# A minibinder against a KEOPS Pcc1-like subunit

The target was the Pcc1-like subunit of the KEOPS complex from Pyrodictiaceae: MSGCIRLRGLSEKLAKALARSLETEARNPPDPGRGRVVVRAGPSVLEICLEARDLSSARTLVNAYLSLAAAALEAVEAVGG

The starting minibinder was: SREAKRKIKKLEKKLAKELEKRVGPEVAAAALPAAEKNVEKLLKAGASLAEILQRVLAVFVVVPNYLLN

Computed backbone of the complex, before any changes:
């Protein structure tokens, strides 16, 4: 099961910062058996690509990475960014 | 567990001090409550210690990378 999620409308600066944050988990996932994730920042876009062993694992990875991105965005907002 | 909460708080305190050096005390003070709010949500949801520690790291990594670059 593979695919990519693209979050658009982000400044390049924000997309790069989010990519750095999510890469930390992608390199050291809490459950590596679910699959693997690659995170990329492009012009005004954050791309999260995954390769999961099955549909259930794909849903878990999608939810985890979107939740991480949301938490990171909230932190940036909290600091006035 | 109580030990897990101690580990989470220890990491948050360490990362907040490192963040303060890079971007100043006001930014560090704002980032810490955001991290703790997400930790509380994850604890209630039954997330593992590893998942919670990764969330704390993600919060404290994004802020300096956004503000300094």

The target site was mostly helical, with nonpolar residues such as L18, L68, A72, A75, V76 and V79 alongside polar S21, E25, S67 and E74. All structures and binding outcomes here were computed, and none was measured in an assay. Each candidate was made from, and compared with, the best design so far, called the baseline.

## The binder's third helix

The first candidate carried R55A and A58P in helix 3. The start had no reliable placement on the target, so its contacts were unknown. With these mutations, the binder was predicted to bind less readily. Its placement stayed uncertain, though proline may have disturbed the helix.

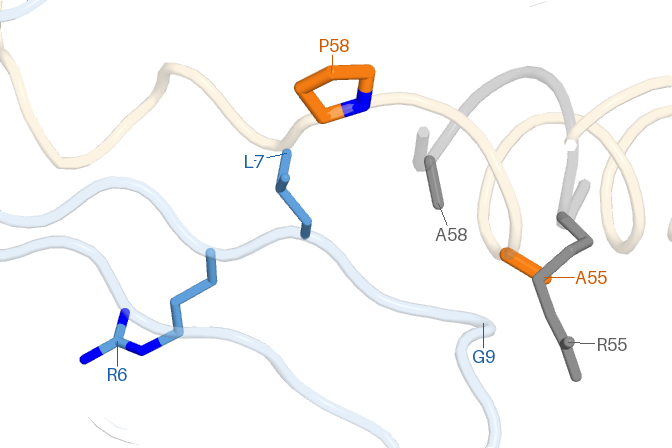
R55A and A58P near target R6, L7 and G9, with the old binder overlaid on the new pose, old side chains gray, new ones orange and target residues blue. The close-ups each come from a single predicted structure, whose polar contacts are dashed; some don't hold up in repeat predictions, and the text doesn't count them.

V63L and N65K enlarged a nonpolar side chain and added a positive charge on the same helix. Expected binding was weaker than the baseline's. No dependable pose emerged to explain why.

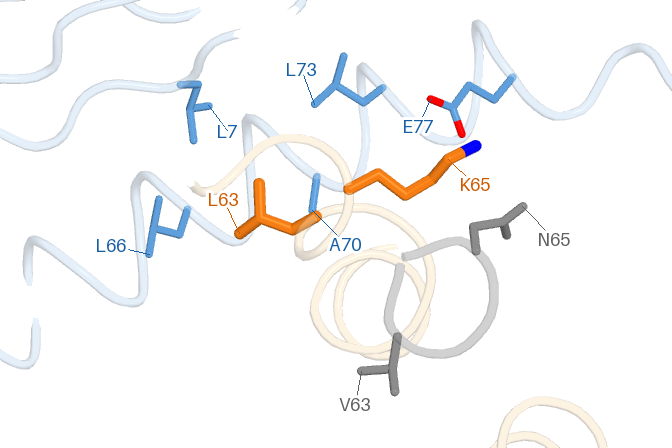
V63L and N65K near target L66, A70 and L73, with the old binder overlaid on the new pose.

V59P and V62I replaced two helix 3 valines. Modelled affinity was lower than before. Contacts again could not be assigned, but proline, lacking a backbone amide hydrogen, probably suited the helix poorly.

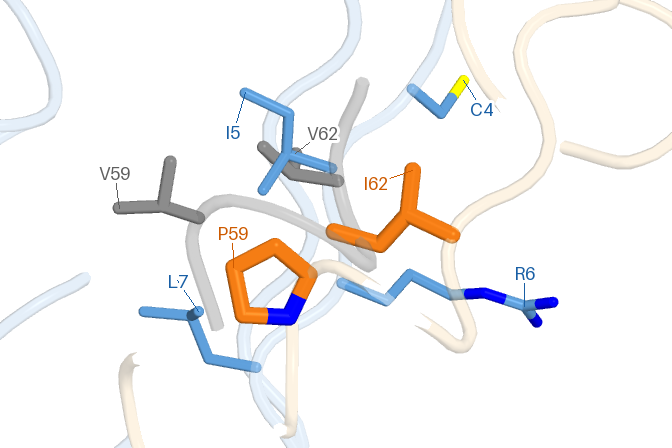
V59P and V62I near target C4 through L7, with the old binder overlaid on the new pose.

## Helices 2 and 3 and the target's nonpolar face

A34V in helix 2 and A58V in helix 3 enlarged two alanines whose contacts were unknown. Simulations predicted that this candidate would bind far more favorably, and it became the baseline. The binder now had a well-defined pose, with V34 against target E74 and A75, and V58 against target L68. The valines plausibly filled space that alanine left empty, although neither could be credited alone.

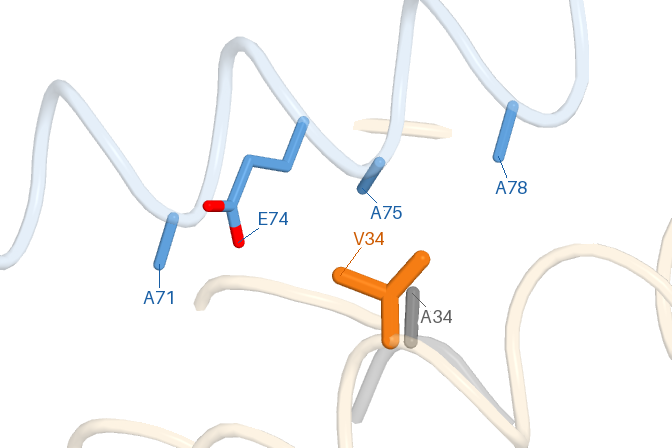
A34V beside target A71, E74, A75 and A78.

A50L and L67F lay at opposite ends of helix 3, where A50 had grazed target P30 and L67 had rested on target V79. The binder was now predicted to bind much less readily. L50 pressed against target P30 and F67 still met V79. Elsewhere, binder R55 and V58 gained contacts, while N65 lost its hydrogen bond to target S21. The added bulk may have shifted the helix, but the contacts did not explain so large a loss.

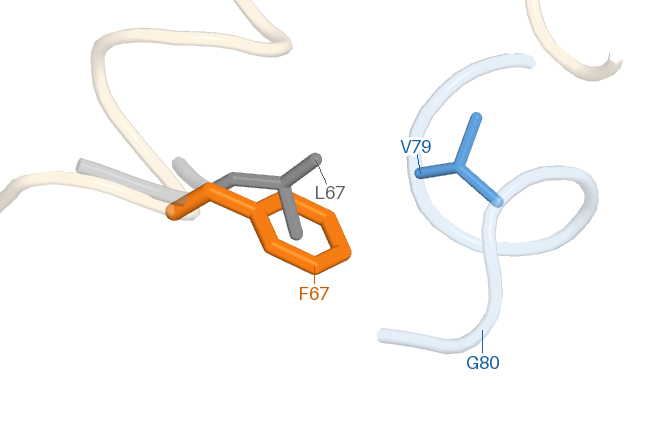
L67F beside target V79 and G80.

A30G changed a helix 2 alanine lying against target V79, and V62L changed a valine nestled among target A17, L18, S21, A72 and V76. Expected binding was far weaker than the baseline's, and the binder could no longer be placed reliably. Leucine may have crowded a snug pocket, or glycine may have loosened helix 2.

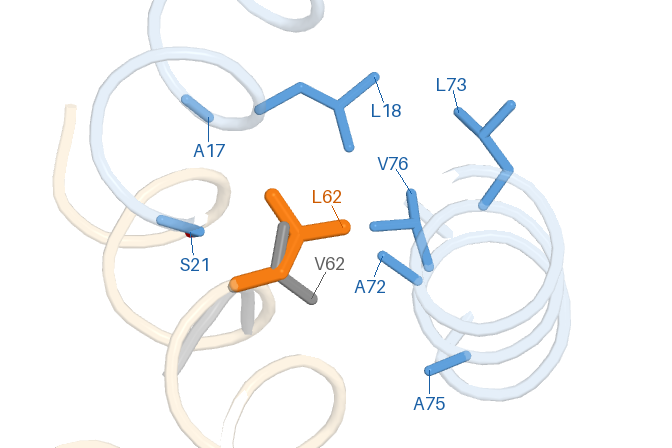
V62L among target A17, L18, S21, A72 and V76.

Next came V63L and N65W. V63 had touched target V79, while N65 had lain against target A17 and R20 and hydrogen-bonded to S21. Modelled affinity fell. L63 now also reached target A75 and V76, and W65 kept the packing without the hydrogen bond. Losing that polar contact may have outweighed the extra nonpolar surface.

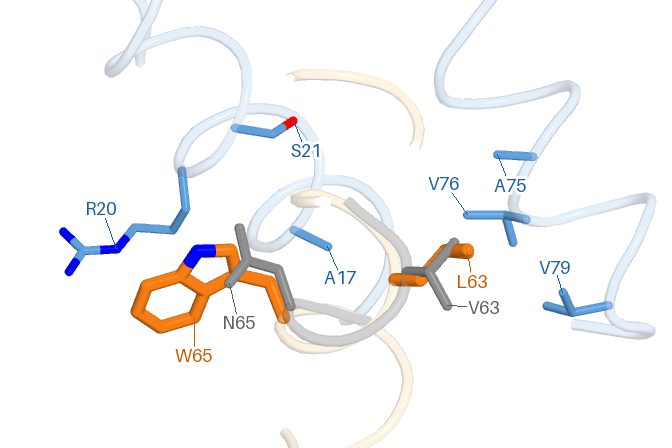
V63L and N65W with target A17, R20, S21, A75, V76 and V79.

V62Y put an aromatic ring in place of the enclosed valine, and N69Y replaced the terminal loop residue, which had only brushed target K13 and R20. This candidate was computed to bind far less favorably and had no trustworthy pose. Tyrosine was probably too large for position 62, though N69Y could have contributed.

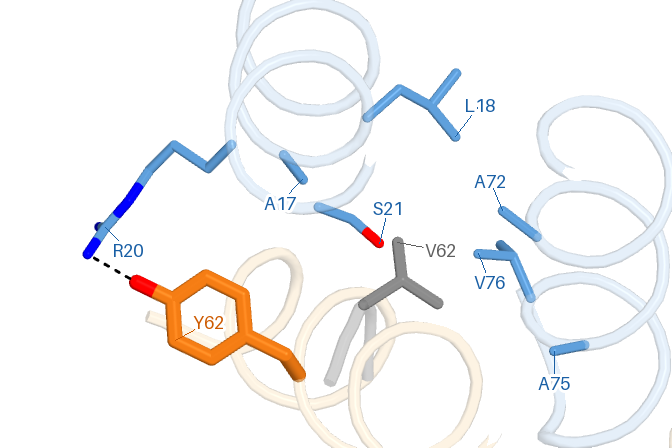
V62Y among target A17, L18, S21, A72 and V76.

V34H and V62S made two valines polar, one that had met target E74 and A75 and one that had filled the pocket by target L18 and V76. The binder was predicted to bind much less readily. Its placement became uncertain, perhaps because polar groups give up water at a cost that a largely nonpolar surface cannot repay.

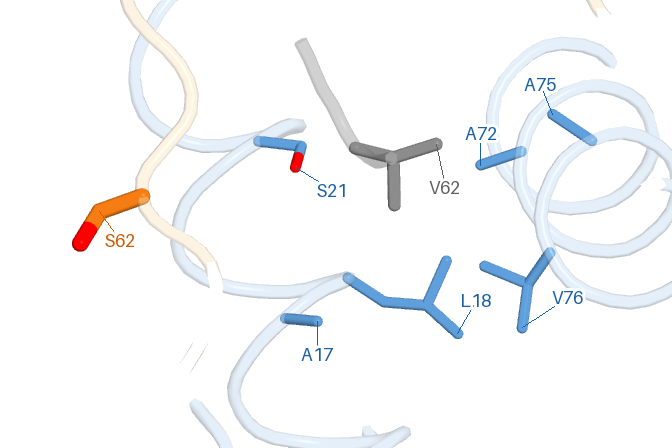
V62S overlaid on the earlier design's pose, with target A17, L18, S21 and V76.

## The patch around target S21 and E25, and binder helix 2

Q54K and V61S changed helix 3, where Q54 had touched and hydrogen-bonded to target E25 and V61 had leaned on target S21. Expected binding was on par with the baseline's, and the pair was not kept. K54 lay along target E25, P30 and L68. Both S61 and the backbone of V62 hydrogen-bonded to target S21, and V58 reached target L22. These gains may merely have offset the interactions given up.

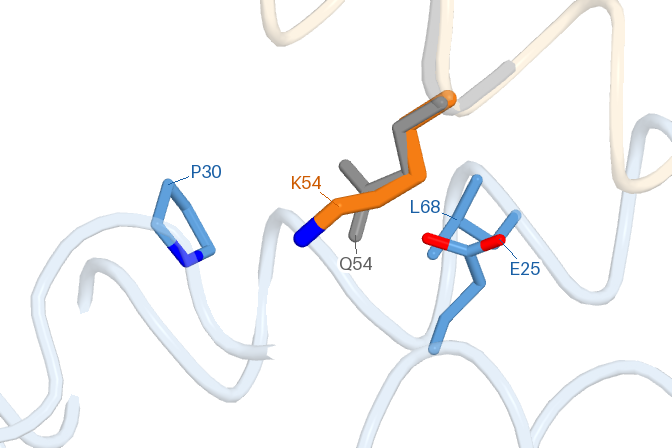
Q54K beside target E25, P30 and L68.

A31L and V34M lengthened two helix 2 side chains. A31 had been in marginal contact with target V79, and V34 had sat on target E74 and A75. The model predicted far lower affinity and gave no reliable pose. The longer side chains may have held helix 2 away from the target or upset the binder's own packing.

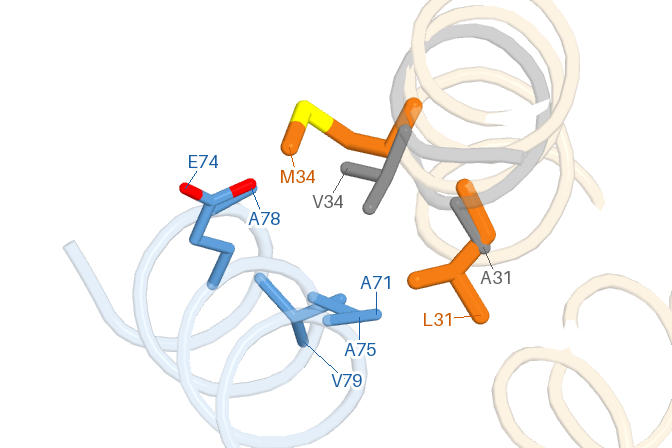
A31L and V34M near target E74, A75, A78 and V79.

L43E replaced a helix 2 leucine with no consistent target contact, while V61S again replaced the valine on target S21. This candidate was predicted to bind more favorably, and it became the baseline. E43 made no lasting target contact either. S61 and the V62 backbone hydrogen-bonded to target S21, and V58 gained target L22 and E25. Serine seemed a natural partner for S21, but the same hydrogen bonds had brought no predicted gain alongside Q54K. Either L43E helped indirectly or Q54K had masked a benefit, and the contacts could not settle the matter.

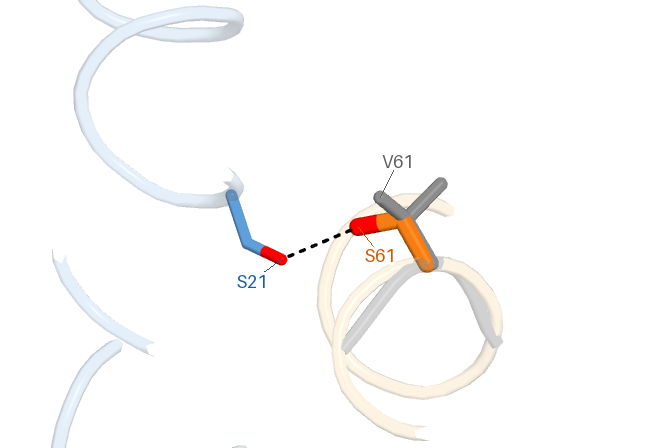
V61S beside target S21.

## Helix 3 between target P30 and K13

V58R and Y66D introduced charges where V58 had contacted target L22, E25 and L68, and Y66 had covered target K13, L14, A17 and V76. The binder was predicted to bind far less readily, and its pose became uncertain. Either charge could have been costly against these largely nonpolar patches.

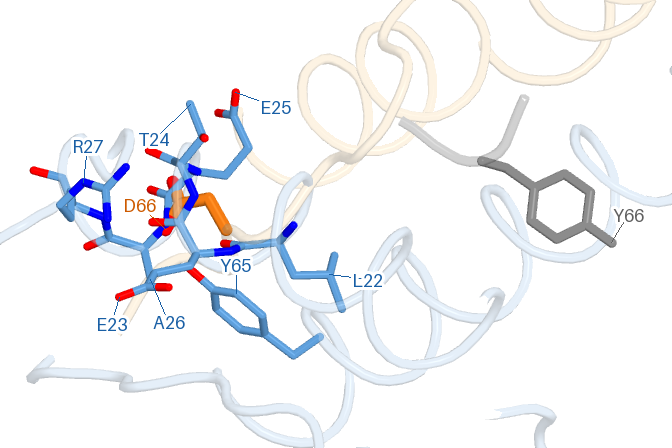
Y66D overlaid on the earlier design's pose, with target L22 through R27 and Y65.

Q54M and R55N altered neighbors. In this baseline, Q54 had lain against target E25, P30 and L68, while R55 had run along target S67, L68 and A71 and hydrogen-bonded to S67. Expected binding was about the same, so the baseline stood. M54 kept the same partners, N55 retained only target L68, and binder N38 picked up target A71. The arginine's hydrogen bond therefore appeared dispensable, at least in this pairing.

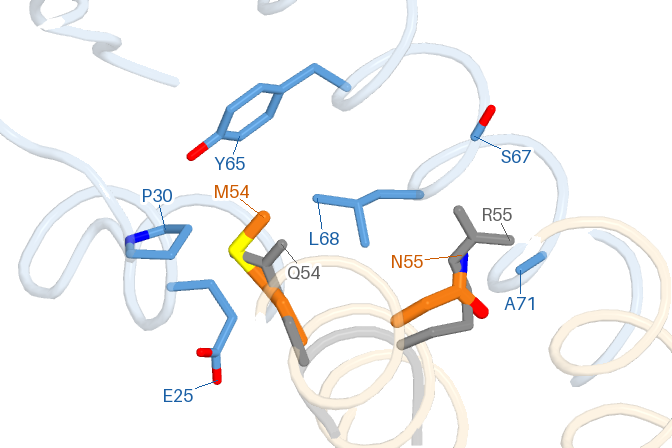
Q54M and R55N with target E25, P30, S67, L68 and A71.

Q54R and V58T changed two residues that had both touched target E25 and L68. Modelled affinity was lower than before. R54 formed a salt bridge with target E25 and hydrogen bonds to its backbone and to target Y65. However, T58 kept only target L68, which binder R55 no longer touched. Threonine has nearly valine's shape, so its hydroxyl may have cost more than the new polar contacts returned.

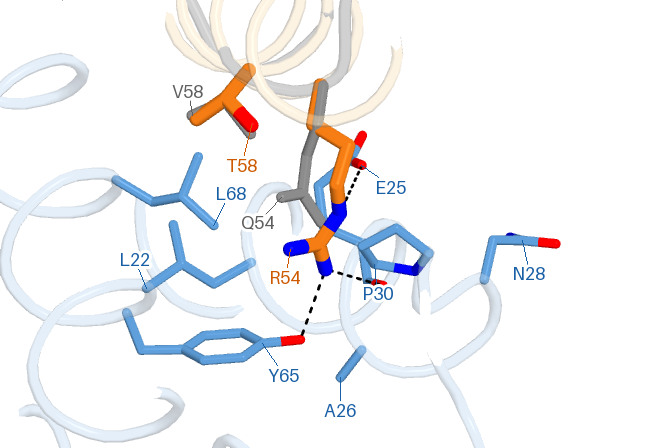
Q54R and V58T with target L22, E25, P30, Y65 and L68.

Q54K and V58S changed the same pair over target E25 and L68. Simulations predicted that this candidate would bind far less favorably. K54 made a salt bridge with target E25 and a hydrogen bond to the backbone of target N28. S58 lost the valine's packing and bonded to target S21 through its backbone, while binder V62 and N65 lost their bonds to S21. Since Q54K had been tolerated alongside V61S, the small polar residue at 58 was the likelier cause.

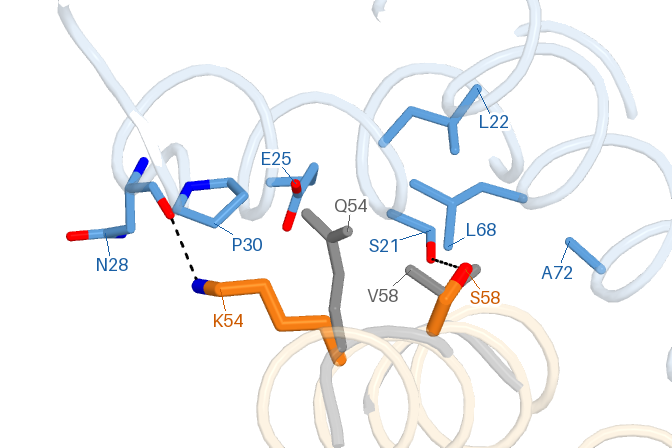
Q54K and V58S with target S21, L22, E25, N28 and L68.

N65T and Y66E replaced the asparagine bonded to target S21 and the tyrosine spread over target K13, L14, A17 and V76. The binder was predicted to bind much less readily and could not be placed with confidence. As with Y66D, trading the ring for an acid may have removed important packing, though neither mutation was tested alone.

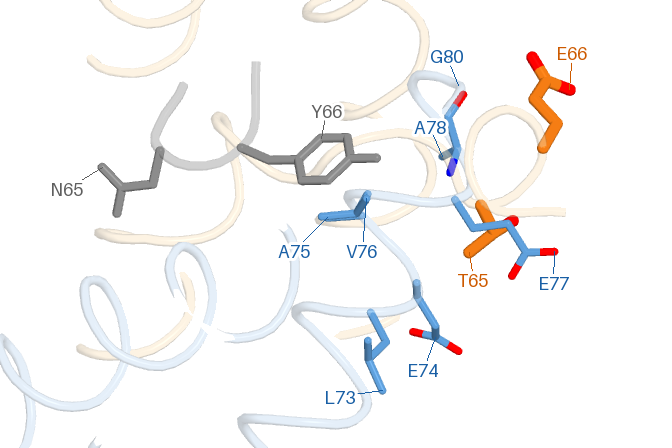
N65T and Y66E overlaid on the earlier design's pose, with target L73 through A78 and G80.

## The whole interface

The best design carried A34V, L43E, A58V and V61S, and was predicted to bind far better than the start: SREAKRKIKKLEKKLAKELEKRVGPEVAAAALPVAEKNVEKLEKAGASLAEILQRVLVVFSVVPNYLLN

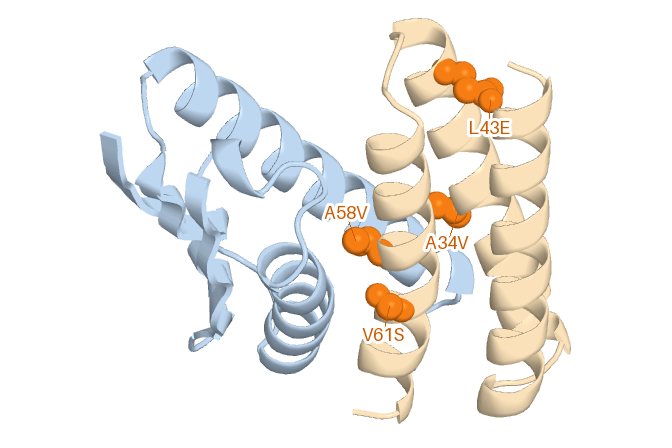
The final complex, with the target pale blue, the binder pale orange and side chains that differ from the start as orange spheres.

The predictions favored compact nonpolar side chains at the center of the interface: binder V34 on target E74 and A75, V58 on target L22, E25 and L68, and V62 among target A17, L18, A72 and V76. Beside these, they favored keeping aromatic Y66 over target L14 and V76, and offering target S21 hydrogen bonds from binder S61, N65 and the V62 backbone. Binder positions 54 and 55 were more tolerant, although salt bridges from 54 to target E25 did not rescue a polar residue at 58.

Because mutations came in pairs, the lessons for single positions remained inferences. The predictions favored avoiding proline in helix 3, side chains larger or more polar than valine at 34 and 62, polar or charged residues at 58, and acids at 66.